User: What is the target, and where does the binder sit on it?

Expert: The target is ureidoglycolate hydrolase from Alphaproteobacteria, possibly a single domain of it. A helical minibinder of 87 residues is modelled against a site of strands and loops that mixes hydrophobic and charged side chains.

User: Here are the sequences.

Target: MQRFKAVPLTAEAFAPYGEVLAHKGEVKQQPVPGAFDRTDDAPVPSLSLLRIDTANALPVVIDRLERHPFSAQSFIPTEGGRCLLIVCDTAADGSPDIASTKAFITEKREGITYKRNVWHRSVTALEAPSQFASVMAQTGDGRDNIFFDLAAPIEIVAG

Starting binder: SKEEEIERIKRYIRYYKRSIKEIVEDLKSAIRWHIARIKRAKGGKEAEKLIKNFEAMLEYRKKDDPRRLVKYKAEIKELVKELAELQ

How are mutations judged?

Expert: Each step is compared with the parent sequence, the best design up to that point. All structures and effects come from computed predictions of the interface, not from measurement.

User: What does Arg8→Glu + Tyr72→Val do to the binder?

Expert: It brings a large predicted loss. In the parent, binder Arg8 only grazes target Glu155, while Tyr72 lies against target Asp63 and hydrogen-bonds to it. Valine cannot make that bond, and glutamate may repel Glu155. However, the variant has no reliable placement, and the two effects cannot be separated.

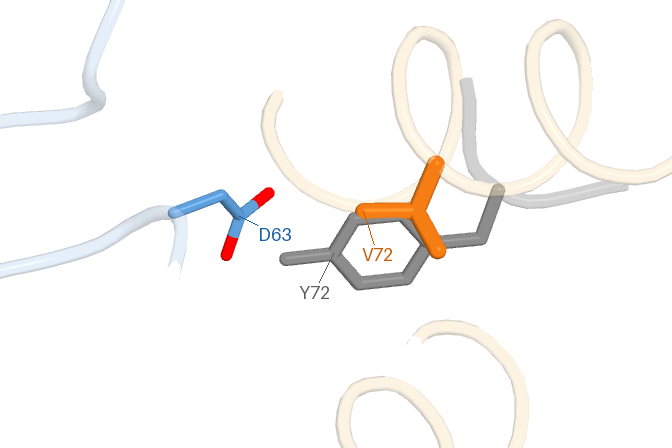
Tyr72→Val beside target Asp63, with the variant overlaid on the parent's pose, the old side chain gray, the new one orange and the target blue. These views use one predicted model apiece and draw its polar contacts as dashes; a bond that most other predictions lack is treated as absent in the text.

User: And Tyr72→Asn alone?

Expert: Predicted affinity decreases sharply. Both the hydrogen bond and the packing with target Asp63 disappear, and asparagine finds no lasting partner. It is polar but probably too short to reach. The starting design remains the parent.

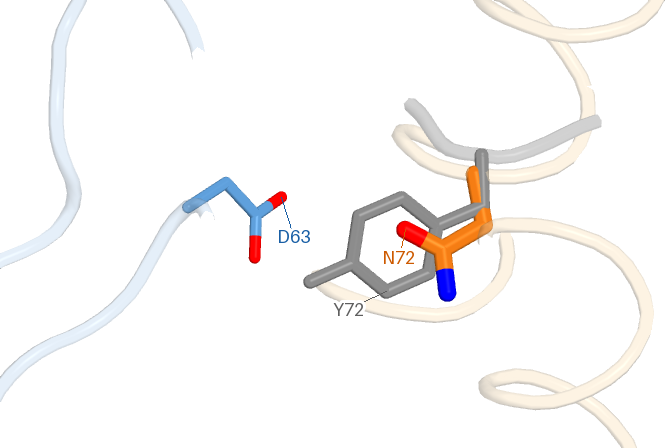
Tyr72→Asn beside target Asp63.

User: What about Asn53→Asp + Tyr60→Arg?

Expert: This is a predicted gain, and both mutations enter the parent sequence. Binder position 53 gives up a hydrogen bond to the backbone of target Gly140, but rests against Gly140 and Asp141 despite sharing the latter's charge. Position 60 trades a hydrogen bond with target Arg64 for one with the Asp141 backbone, and lies along the similarly charged target Arg143.

Elsewhere, binder Trp33 gains packing with target Val44, Gln138 and Gly140, while binder Tyr12 loses packing with Glu155 and binder Asp64 no longer sits near the negative Asp149. A better fit around the target's Gly140 loop may explain the gain, though neither mutation can take sole credit.

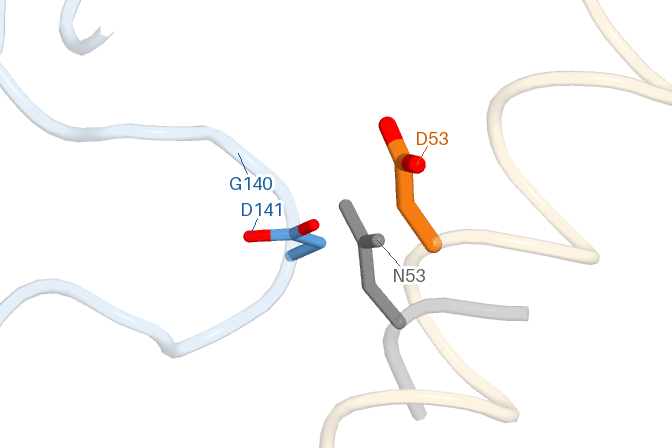
Asn53→Asp with target Gly140 and Asp141.

User: How does Arg11→Val + Lys71→Arg fare?

Expert: It scores far below the parent and is dropped. Binder Arg11 covers target Pro59 and Val61 and forms a salt bridge with Glu155, while Lys71 pairs with target Asp63. Valine lacks arginine's reach and charge, which is a plausible cause. The variant's position is too uncertain to read contacts from, and Arg71 could also contribute.

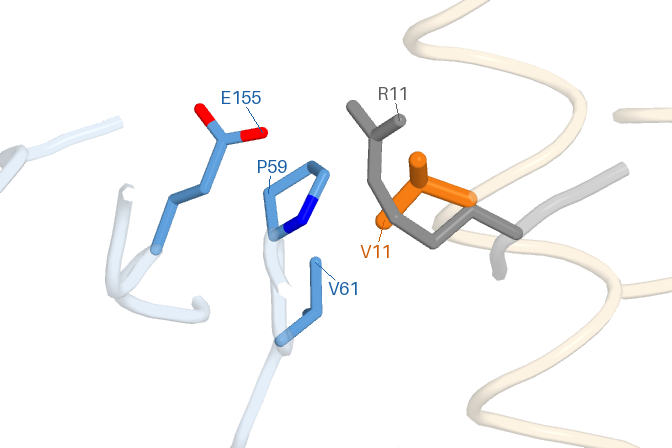
Arg11→Val with target Pro59, Val61 and Glu155.

User: What happens with Arg18→Gln + Lys63→Ala?

Expert: Predicted affinity increases, and the pair is carried forward. Binder Arg18's hydrogen bond to target Asn56 is lost, as is Tyr12's packing against target Met1. Binder position 63 has no consistent contact before or after. The contacts do not explain this gain.

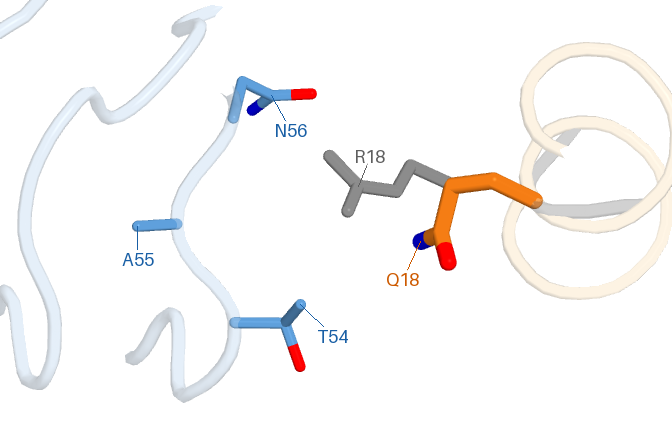
Arg18→Gln near target Thr54, Ala55 and Asn56.

User: And Arg11→Lys + Tyr72→Lys?

Expert: The predicted loss is large, so the parent stays. The variant cannot be placed with confidence. Lysine keeps the charge that binder Arg11 offers target Glu155, but may fit differently over Pro59 and Val61. At position 72, a positive charge might seem to suit target Asp63, yet it comes without tyrosine's ring and hydroxyl. Either mutation could be responsible.

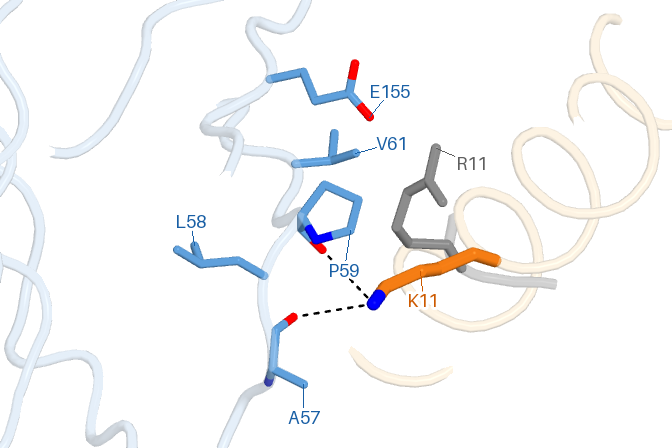
Arg11→Lys with target residues including Pro59, Val61 and Glu155.

User: What does Tyr16→Val + Arg60→Ala give?

Expert: Predicted affinity decreases steeply, and neither is kept. Binder Tyr16 only brushes target Asp63 and Pro153. Arg60, in this parent, makes a backbone hydrogen bond and a salt bridge with target Asp141 and lies against Gly142 and Arg143. Neither replacement holds a contact. Binder Trp33 also loses target Val44 and Gln138, and Arg11 loses target Val61, suggesting that the smaller side chains together loosen the wider interface.

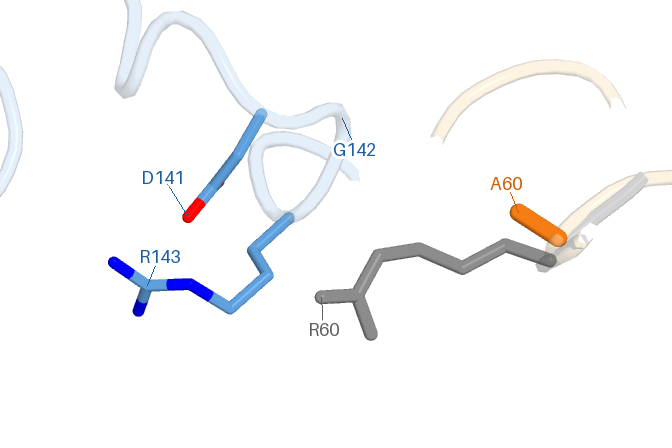
Arg60→Ala with target Asp141, Gly142 and Arg143.

User: What about Arg60→Leu?

Expert: It scores above the parent and replaces it. Leucine gives up both polar links to target Asp141 but keeps the packing against Gly142 and Arg143. It also removes a positive charge from beside Arg143. The likely lesson is that nonpolar contact with this loop, free of repulsion, is worth more than the salt bridge.

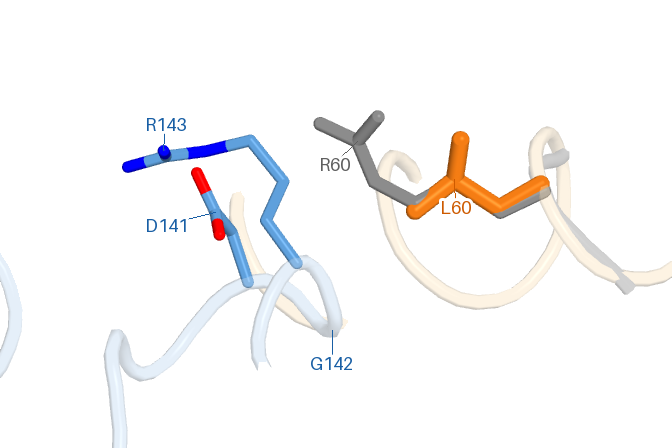
Arg60→Leu with target Asp141, Gly142 and Arg143.

User: How does Tyr15→Asn compare?

Expert: It causes a large predicted loss and is discarded. Binder Tyr15 spreads across target Val61, Ile62 and Asp63, hydrogen-bonding to Arg121 and to both the backbone and side chain of Asp63. Asparagine retains only the Val61 contact. Binder Tyr72 also loses its hold on Asp63, so the ring at position 15 probably helps seat both helices.

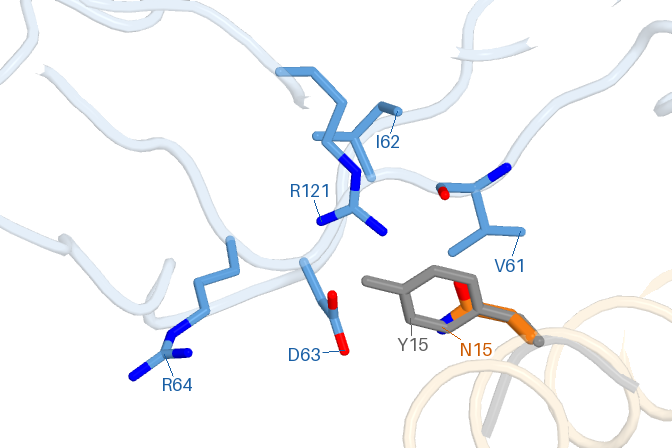
Tyr15→Asn with target Val61, Ile62, Asp63, Arg64 and Arg121.

User: And Glu7→Ala?

Expert: Predicted affinity is essentially unchanged, and the parent keeps Glu7. Neither side chain at this position in the binder's first helix engages the target steadily.

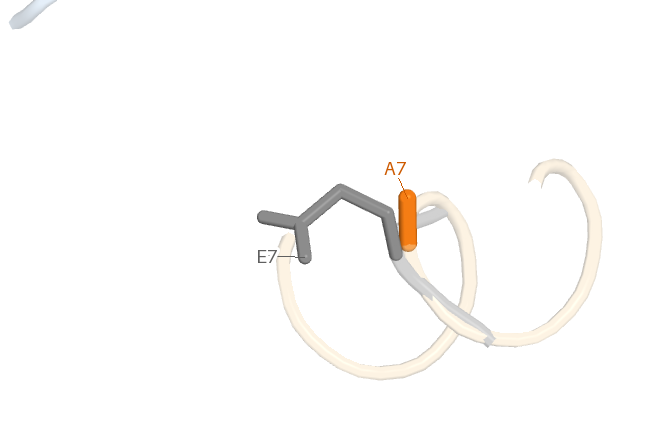
Glu7→Ala, with no target residue close enough to draw.

User: What does Glu78→Ala do?

Expert: It scores about level with the parent and is not adopted. This position in the second helix has no stable target partner with or without its charge.

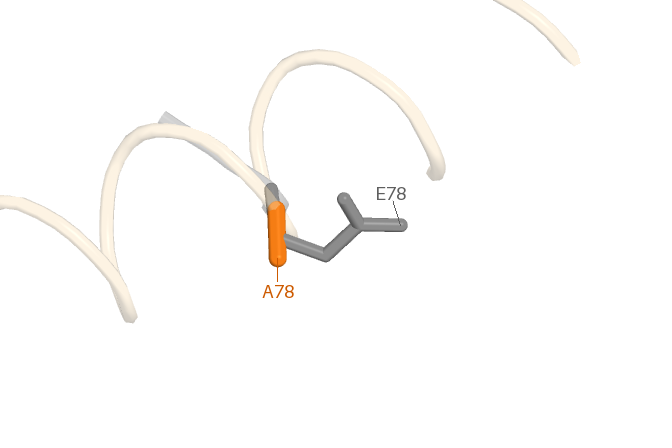
Glu78→Ala, with no target residue nearby.

User: What about Lys2→Arg?

Expert: There is no clear predicted gain or loss, so Lys2 stays. The swap preserves a positive charge near the binder's amino terminus, where neither residue holds on to the target.

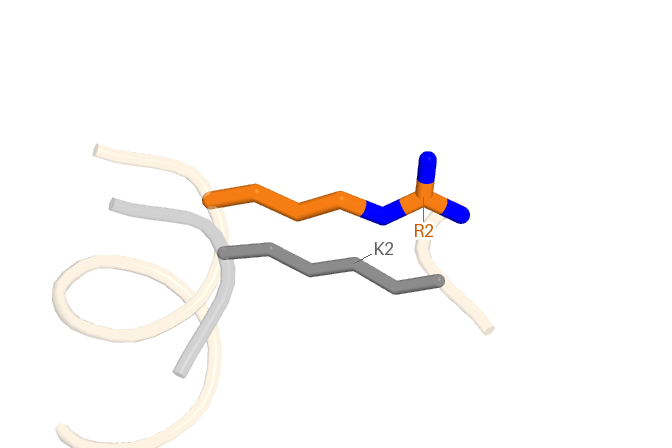
Lys2→Arg, with the target out of drawing range.

User: What comes of Arg67→Lys + Tyr72→Glu?

Expert: This step scores far below the parent and is rejected. Binder Arg67 forms a salt bridge with target Asp149 while sitting near the positive target Arg64, and lysine preserves that charge. Glutamate replaces Tyr72's ring with a negative group that could repel target Asp63. That seems the likelier cause, but the mutations come together and the variant has no dependable pose.

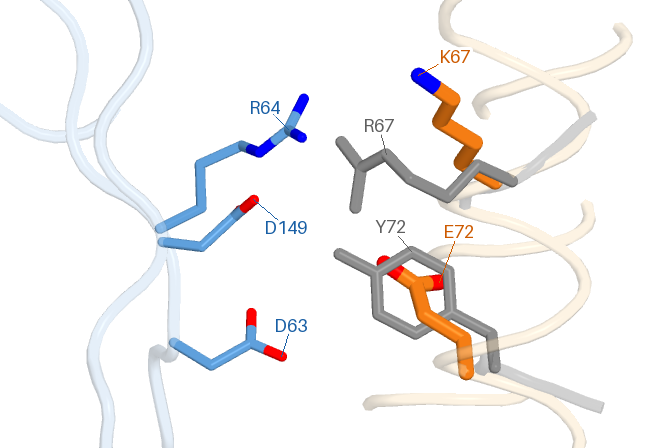
Tyr72→Glu and Arg67→Lys with target Asp63, Arg64 and Asp149.

User: And Tyr16→Ile + Tyr72→Phe?

Expert: Predicted affinity decreases greatly, leaving the parent in place. Phenylalanine keeps the ring but lacks the hydroxyl, and only skims target Asp63. Isoleucine loses Tyr16's faint contacts with target Asp63 and Pro153. Binder Glu75 now sits near the negative Asp63, and Arg11 slips off target Val61. The hydroxyl at position 72 appears important, although the change at 16 may share the blame.

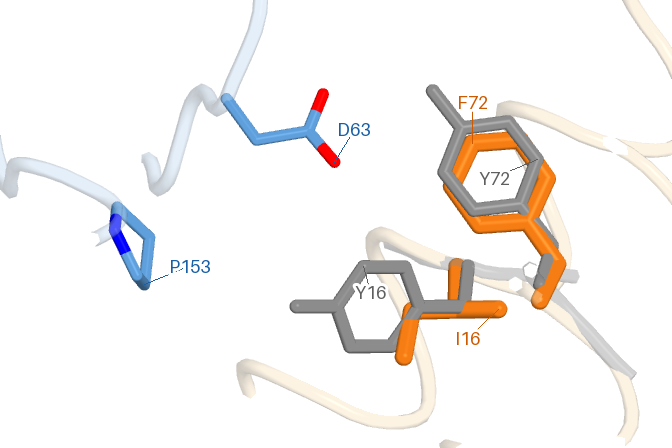
Tyr72→Phe and Tyr16→Ile with target Asp63 and Pro153.

User: How does Ile9→Val + Glu59→Ala turn out?

Expert: It scores about the same as the parent, which is retained. These binder positions, one in each helix, make no persistent target contact before or after.

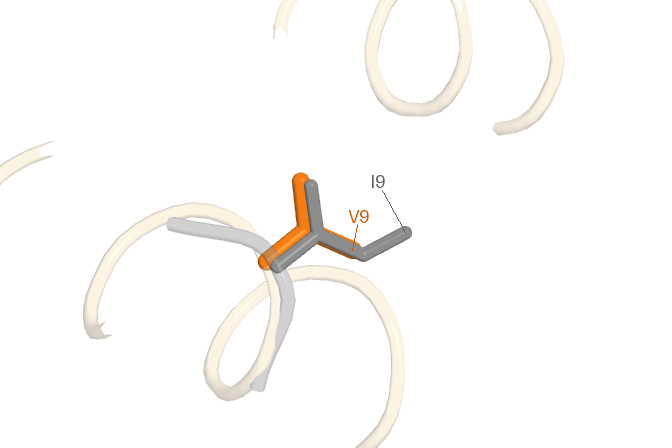
Ile9→Val, with no target residue near enough to show.

User: Which design is best overall?

Expert: It is the one produced by the Arg60→Leu step, which scores far above the start and has a confidently predicted interface. Relative to the start, it carries Arg18→Gln + Asn53→Asp + Tyr60→Leu + Lys63→Ala.

Final binder: SKEEEIERIKRYIRYYKQSIKEIVEDLKSAIRWHIARIKRAKGGKEAEKLIKDFEAMLELRKADDPRRLVKYKAEIKELVKELAELQ

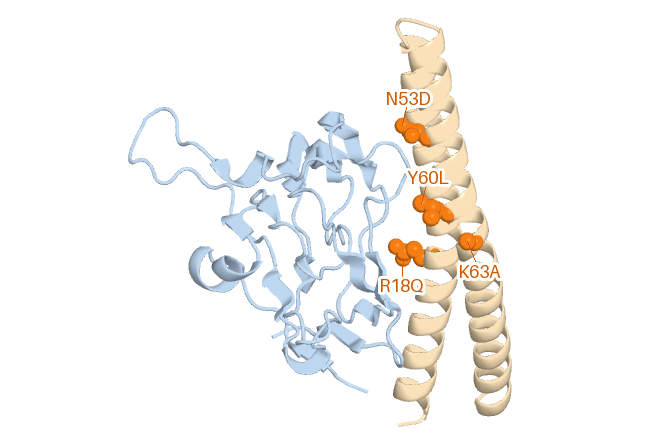
The whole final complex, with the target pale blue, the binder pale orange and the side chains that differ from the start as orange spheres.

User: What does this target want from a binder?

Expert: The predictions favor tyrosines at binder positions 15 and 72, both packing against target Asp63 and hydrogen-bonding to it. At position 60, they prefer leucine to arginine against target Gly142 and Arg143. Single mutations support each of these preferences.

They also appear to favor Arg11, which combines packing over target Pro59 and Val61 with a salt bridge to Glu155, though it is never changed alone. Other support is inferred from the modelled contacts. Binder Tyr12 covers target Val61 and Pro153, and Trp33 lies against target Val44, Gln138 and Gly140. Binder Asp64, Arg67 and Lys71 pair with target Arg64, Asp149 and Asp63, respectively.

The predictions argue against shortening either key tyrosine, and every variant lacking Tyr72 scores far below its parent. Shrinking positions 16 and 60 together is also costly, while mutations confined to positions without target contacts make little difference. The favored binder keeps its aromatic hydrogen-bond donors around target Asp63 and offers a nonpolar side chain to the loop at target Arg143.